The target was a DUF2531 domain-containing protein: MKKRAILTIATIGYLSYLQLFASQNLPMPSAQAEPLINPHLGTLCKAAAAISFGRNFKIMQLDKVDEQGVAWVHYLRPSDHSRWAVRCRLQGDRVIWMSDNPDSSGRWRDGPEDEKLTWQIRNDKLTMKLTYPDGSGDEQTFRLE

The starting design was a 63-residue minibinder: QQQEQQRREAALAEFLAFVERKRAKGRKLTESELRYHAKIYFLSYGLSLDPDDEELVAYLAGQ

This is the structural model for those sequences.
Amino acid sequence: MKKRAILTIATIGYLSYLQLFASQNLPMPSAQAEPLINPHLGTLCKAAAAISFGRNFKIMQLDKVDEQGVAWVHYLRPSDHSRWAVRCRLQGDRVIWMSDNPDSSGRWRDGPEDEKLTWQIRNDKLTMKLTYPDGSGDEQTFRLE
Amino acid sequence: QQQEQQRREAALAEFLAFVERKRAKGRKLTESELRYHAKIYFLSYGLSLDPDDEELVAYLAGQ
Repeated sequence: MKKRAILTIATIGYLSYLQLFASQNLPMPSAQAEPLINPHLGTLCKAAAAISFGRNFKIMQLDKVDEQGVAWVHYLRPSDHSRWAVRCRLQGDRVIWMSDNPDSSGRWRDGPEDEKLTWQIRNDKLTMKLTYPDGSGDEQTFRLE
Repeated sequence: QQQEQQRREAALAEFLAFVERKRAKGRKLTESELRYHAKIYFLSYGLSLDPDDEELVAYLAGQ
């Protein structure tokens, strides 16, 4: 009886508690210490890789979305089964990625001379737009599942 | 060394297949688009473009 009453009250207070921490800039408790992460981040990272590397979206594999809001995606090249991997994070409506290959320069591609990968989700469709440094671009649409 | 040459051949083949797929859809490919994707495909194999690769990009952009 006491546990059920505590659980109900804790649920309602929990939501208010989260809002209070956000407005007060206080550290969140361990149960709510996870950052707010866009639920589509994994799919956005797959789409960004697909358009950037000209690969079918379906071969992209999401390895994880970590606690810092970074998605980890890889694919196996069809020709030789070798692995290519990237990390992604979001900056507003832009996907920022970096190589996850220890032999290459692994920097976040967030500079003014880098490509821009911007996303829009409407209903069950994801549109990923790739804008090149000269301002021209390309886009692809993906179905969300 | 031989492994690197195989990676270069694979990167080139994938880049050219990409170009063919885009052209089959009737898309005009700008030099900026071609250079970007050439660099990204080669990067995915741990490689950089060399002068012959840059010449290929320019040739494709002229088609």

Every structure and outcome below came from computed predictions, not from measurement.

## Round 1: R21M and L43K

When R21M and L43K were introduced into the starting design, predicted binding was greatly weakened. The binder's L43 had rested against target W84, while R21 only grazed target G54. The variant could not be placed reliably, but trading a leucine for a charged lysine beside tryptophan may have spoiled a hydrophobic contact.

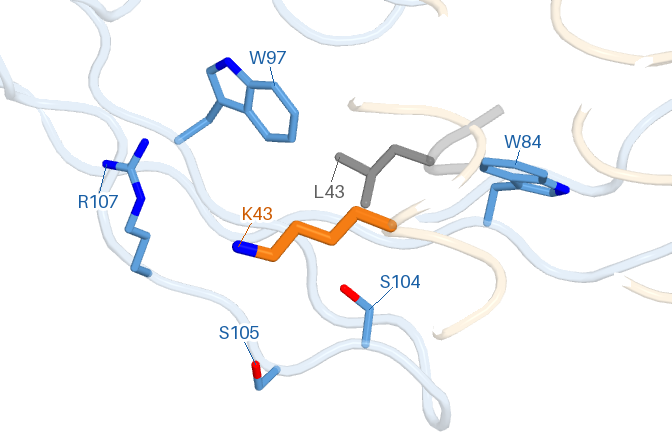
L43K near target W84, W97 and S104, with the old side chain gray, the new one orange and target residues blue. Only one of the repeated predictions is pictured each time, with dashes for its possible hydrogen bonds; the description keeps to bonds found in a majority of the models.

## Round 2: Y36E and S44D

The predicted interface with Y36E and S44D was worse than that of the working design, still the starting sequence. Binder Y36 had hydrogen-bonded to target S52 and lain against E115, L130 and Y132, while binder S44 touched target F53 and W84. No dependable pose emerged, though a glutamate near target E115 could have been repelled.

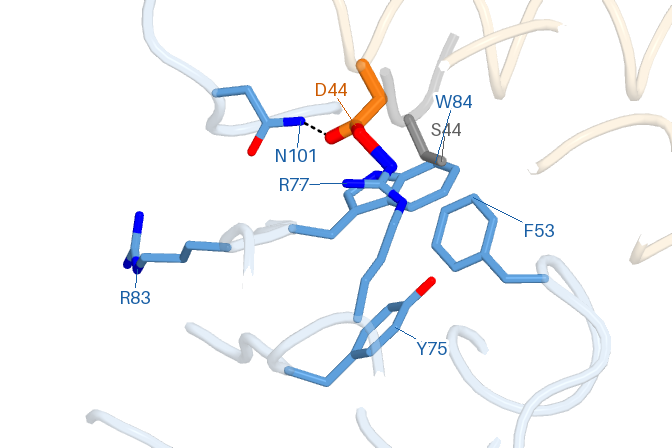
S44D among target F53, R77, W84 and N101.

## Round 3: I40Q and L43V

With I40Q and L43V in place, the binder was expected to bind far worse. On its second helix, I40 had met target F53 and W97, and L43 had met target W84. The new arrangement was uncertain, but a polar glutamine and a shorter valine plausibly covered these aromatic rings poorly.

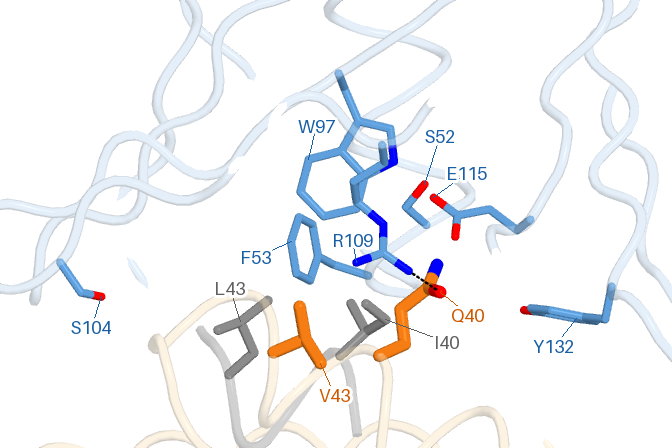
I40Q and L43V with target S52, F53 and W97.

## Round 4: E14A and R27H

E14A with R27H was modelled as looser than the working design. Binder E14 had formed a salt bridge with target R55 and a hydrogen bond with S79, and the binder's loop residue R27 had paired with target D138. The pose was unresolved, but neither alanine nor a mostly neutral histidine would be likely to preserve those charge pairs.

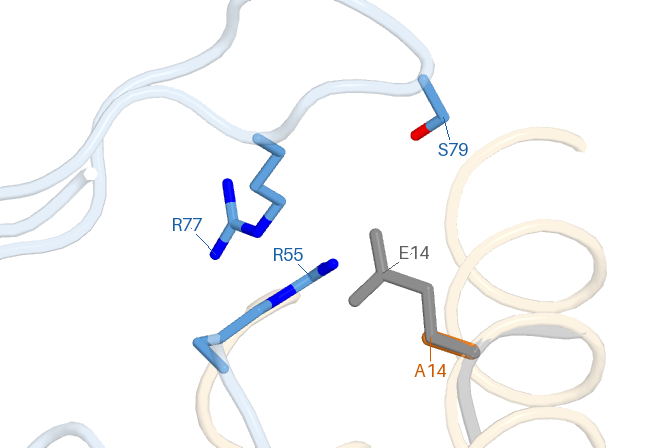
E14A laid onto the earlier design's pose, near target R55, R77 and S79.

## Round 5: H37R and S44D

H37R with S44D was predicted to be a large setback. Binder H37 had nestled between target S52 and Y132, hydrogen-bonding to the backbone of the first and to the tyrosine. A long arginine may not have fitted there, although the lack of a trustworthy pose and the accompanying swap left the cause open.

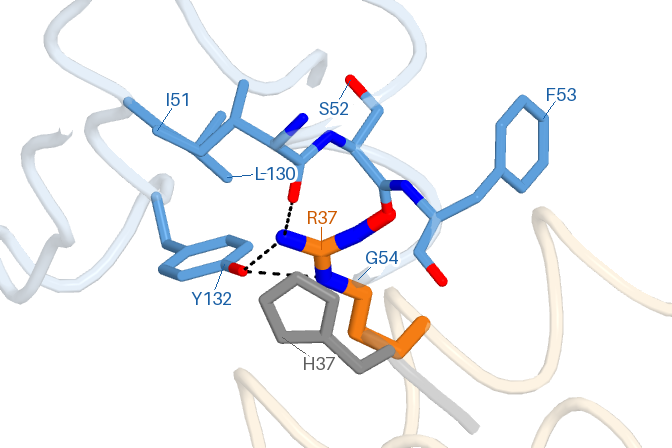
H37R beside target I51, S52 and Y132.

## Round 6: E14H and I40T

When E14H and I40T entered the working design, computed binding fell sharply. The swaps removed the acid that paired with target R55 and put a small polar residue where isoleucine had touched target F53 and W97. Either could have mattered, and the variant's own contacts could not be established.

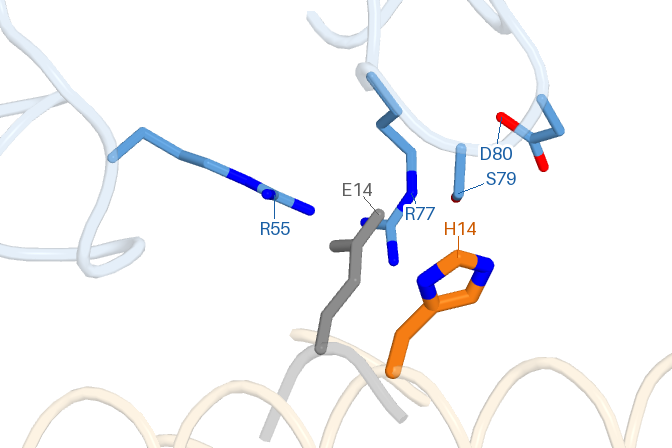
E14H near target R55, R77, S79 and D80.

## Round 7: Y36F and I40V

The modelled interface for Y36F with I40V was worse than the working design's. Both swaps were conservative: phenylalanine lacked the hydroxyl available for bonding to target S52, and valine offered one carbon fewer to target F53 and W97. No clear pose was found, but the result suggested that even modest trimming here carried a cost.

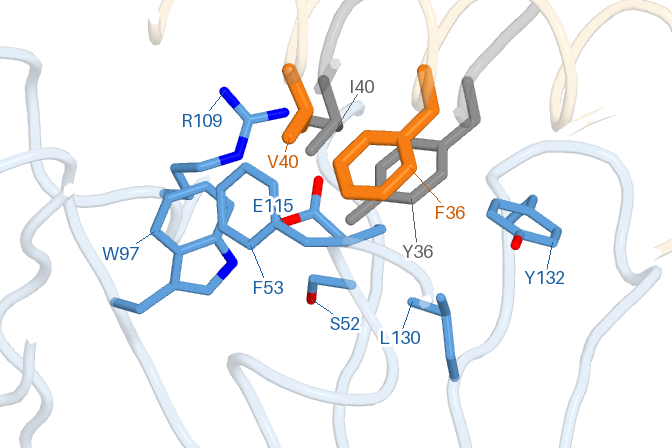
Y36F and I40V with target S52, F53, W97 and Y132.

## Round 8: F18A and Y36M

Carrying F18A and Y36M, the binder was predicted to hold the target less well. Its F18, on the first helix, had covered target G54, where the absence of a side chain can let a ring approach the backbone. Alanine probably could not reach, and methionine lacked the hydroxyl of binder Y36, but the new geometry remained unsettled.

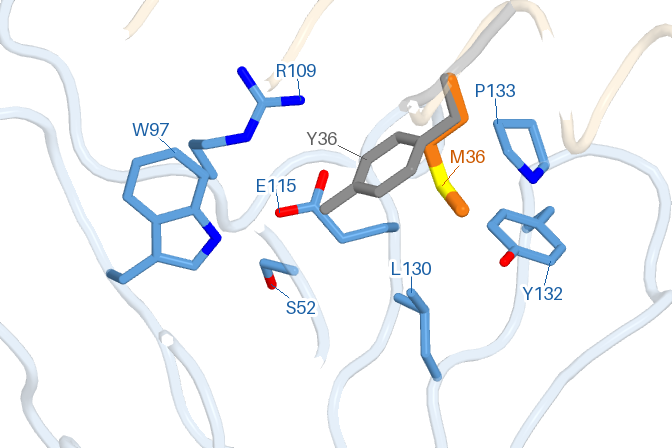
Y36M laid onto the earlier design's pose, near target S52, E115, L130 and Y132.

## Round 9: K39E and L43M

K39E with L43M came out tighter than the working design in the prediction. Binder M43 kept leucine's contact with target W84, reached W97 as well, and made a backbone hydrogen bond to target S104. Binder position 39 had no consistent contact before or after. Flexible methionine plausibly suited the two tryptophans, though neither swap was tested alone. Both were carried forward.

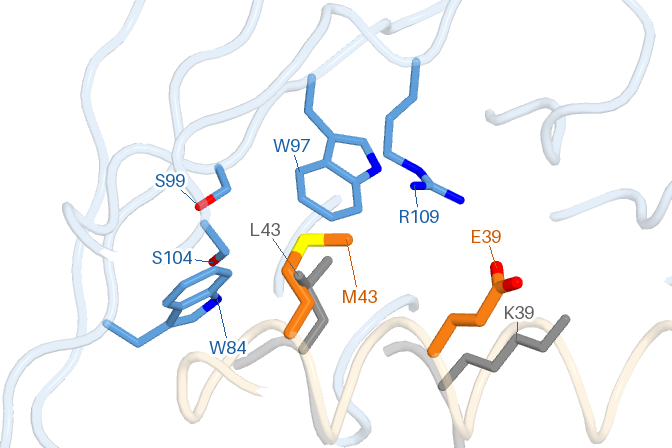
L43M and K39E with target W84, W97 and S104.

## Round 10: R21H and E33K

R21H with E33K was a predicted setback. In the updated working design, R21 hydrogen-bonded to the backbone of target G54, whereas histidine made no lasting contact. Binder K33 touched target Y132 as the glutamate had, but the bond from binder M43 to target S104 disappeared. The lost hydrogen bonds may explain the decline.

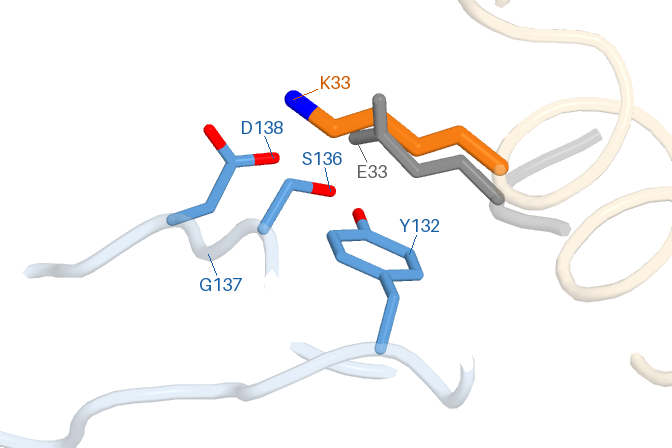
E33K beside target Y132, S136 and D138.

## Round 11: T30S and E33A

When T30S and E33A were introduced, predicted binding improved greatly. In the binder's loop, S30 kept threonine's hydrogen bond to target D134 and added one to S136. Binder A33 still touched target Y132, and binder E14 regained its bond to target S79. Removing a glutamate near the target's acidic D134 and D138 may also have eased repulsion, but the credit could not be divided. Both swaps joined the working design.

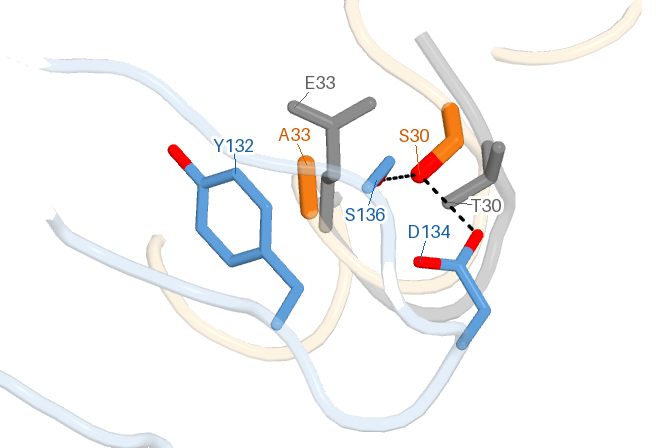
T30S and E33A with target Y132, D134 and S136.

## Round 12: A33M and S44D

The computed interface with A33M and S44D was far worse than the working design's. Binder M33 stayed against target Y132, and binder D44 exchanged serine's hydrogen bonds to target R77 for a salt bridge, also bonding to N101. Binder M43 gained target S99 but lost its bond to S104, while binder Y36 and Y45 left target L130 and R77, respectively. The new charge pair apparently did not repay these losses.

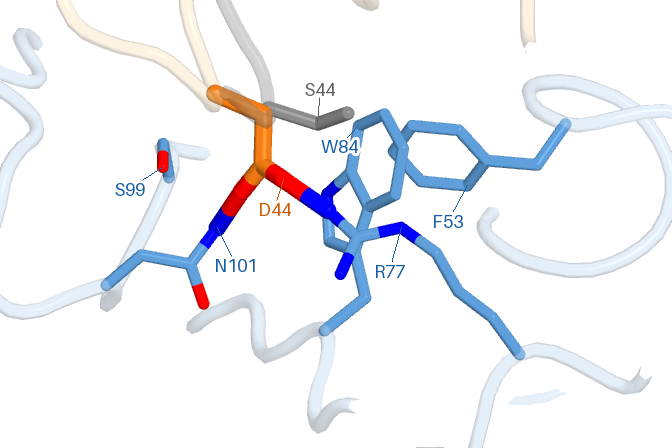
S44D among target R77, W84, S99 and N101.

## Round 13: Y36R and S44E

With Y36R and S44E in place, the binder was expected to bind about as well as before. Its R36 kept target Y132 but gave up S52, E115 and L130 for E113. Its E44 lay against target F53 and W84 and hydrogen-bonded to S99 and N101, while its E14 shifted from target R55 and S79 to R77 and W84. Gains seemed to balance losses, and neither swap was kept.

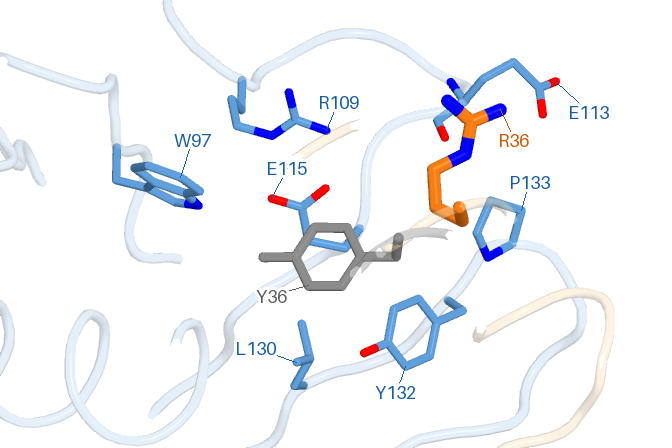
Y36R near target E113, E115, L130 and Y132.

## Round 14: F18L and R27I

F18L with R27I was modelled as much looser than the working design. Binder L18 still reached target F53 but no longer G54, and binder I27 touched target D138 without arginine's salt bridge. Binder M43 also lost target W84, amid other shifts. Leaving an aspartate against a hydrocarbon instead of a positive partner was plausibly costly.

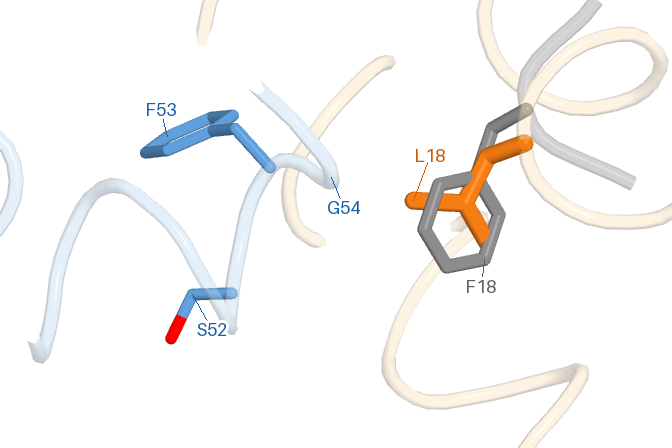
F18L beside target S52, F53 and G54.

## Round 15: A33W and S44V

A33W with S44V was computed to be a major setback. Tryptophan added great bulk where alanine had sat against target Y132, and valine removed the hydroxyl that had bonded to target R77. With no reliable placement, crowding and a lost hydrogen bond were only possible explanations.

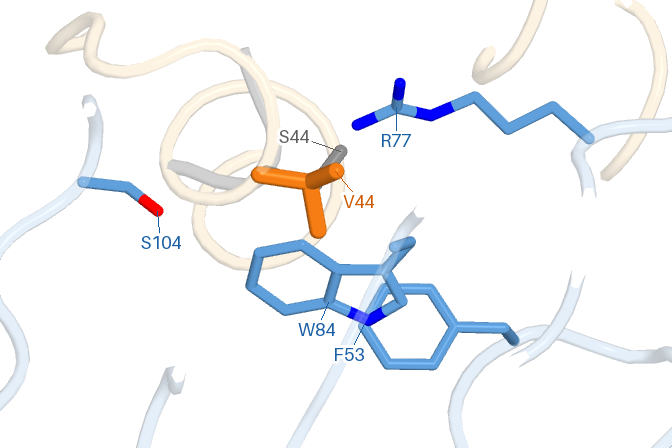
S44V laid onto the earlier design's pose, near target F53, R77 and W84.

## Round 16: R21K and A33D

When R21K and A33D were made, predicted binding dropped steeply. Lysine kept the charge of binder R21 but perhaps not its bond to the backbone of target G54. Aspartate returned an acid to the neighborhood of target Y132 and D134. The modelled complex was too uncertain to confirm either idea.

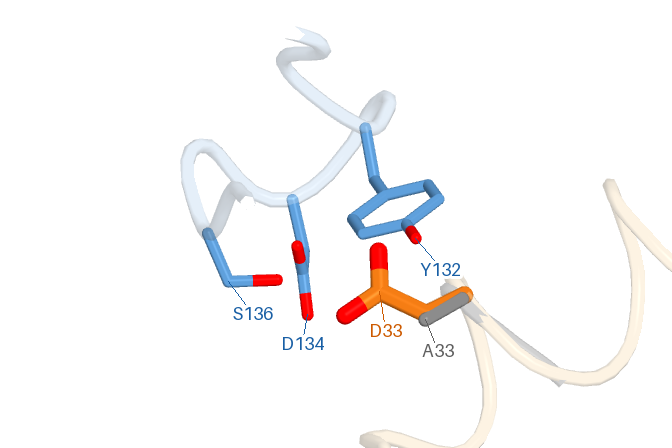
A33D laid onto the earlier design's pose, near target Y132, D134 and S136.

## Round 17: H37R and I40M

The predicted interface for H37R with I40M was far poorer than the working design's. Binder R37 bonded to the backbone of target I51 and S52 but lost histidine's hold on Y132. Binder M40 retained target F53 and W97 but not S52. On the binder's first helix, E14 lost target S79, and both F18 and R21 lost target G54, suggesting that the longer side chains disturbed how the binder sat.

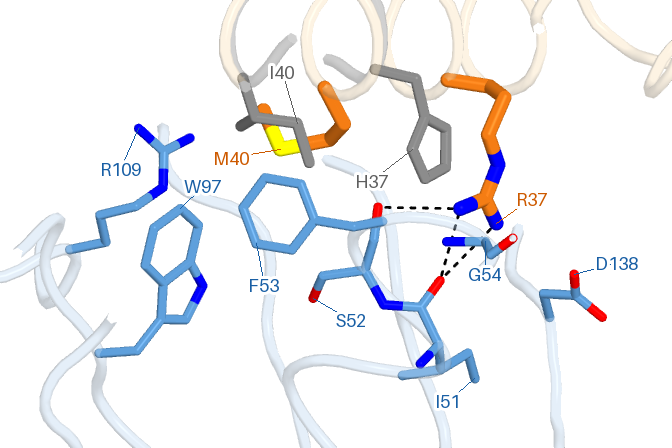
H37R and I40M with target I51, S52, F53 and W97.

## Round 18: F18K and S32N

With F18K and S32N, the binder was expected to bind much more weakly. Its F18 had covered target F53 and G54, and its S32 had tucked against target D134, bonding to the backbone. No credible pose resulted, but lysine was probably a poor substitute for the ring, and asparagine may have been too large.

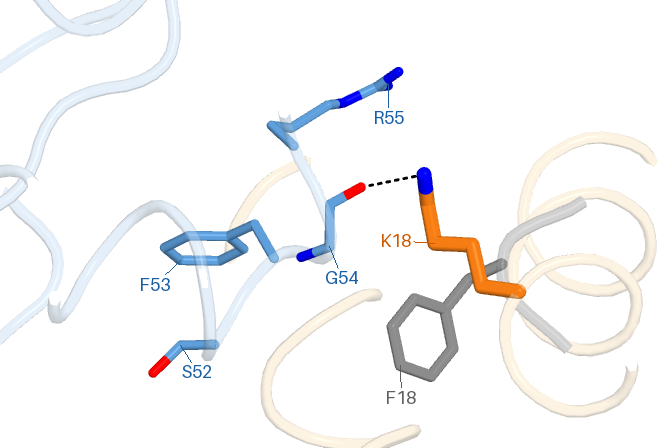
F18K near target F53, G54 and R55.

## Round 19: E14D and I40E

E14D with I40E was a severe setback in the prediction. Aspartate shortened the binder's reach toward target R55, and glutamate placed a charge where isoleucine had met target S52, F53 and W97. Burying an acid among aromatic rings was likely unfavorable, although the variant's placement could not be trusted.

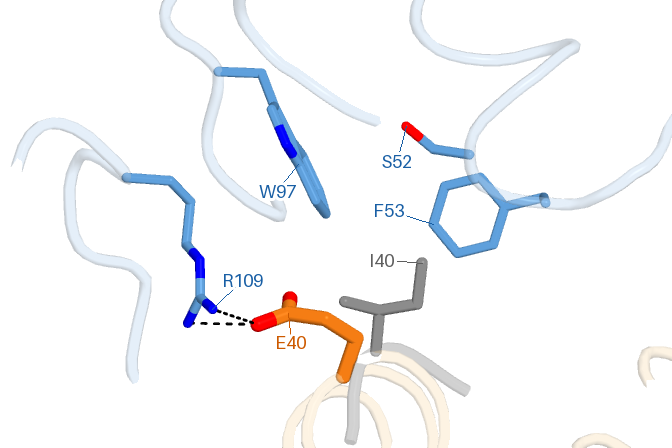
I40E among target S52, F53, W97 and R109.

## The final design

The best design combined K39E and L43M with T30S and E33A, and was predicted to bind far better than the start: QQQEQQRREAALAEFLAFVERKRAKGRKLSESALRYHAEIYFMSYGLSLDPDDEELVAYLAGQ

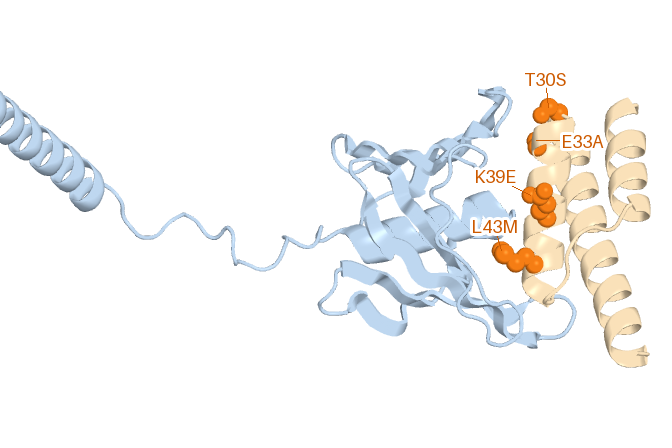
The final complex, with the target pale blue, the binder pale orange and the side chains that differ from the start as orange spheres.

The predictions favored a second helix that met the target's aromatic residues with well-fitted side chains. Binder I40 and M43 supplied hydrophobic cover for target F53, W84 and W97. Binder Y36, H37 and Y41 combined rings with hydrogen bonds around target S52, F53 and Y132, and binder S44 and Y45 engaged target R77.

Around that core, they favored small residues, binder S30, S32 and A33, facing the target's stretch from Y132 to S136. Complementary charges completed the interface, with binder K22 and R27 at target D138 and binder E14 at target R55, while binder F18 and R21 held target G54.

Because swaps came in pairs, the warnings were tentative. The predictions disfavored every variant that replaced binder I40, F18, E14, R21 or R27, put arginine at 37, or introduced a bulky or charged residue at 33. Variants with S44D also fared poorly, yet S44E with Y36R broke even, so those two binder positions appeared to allow alternatives when new contacts replaced the old.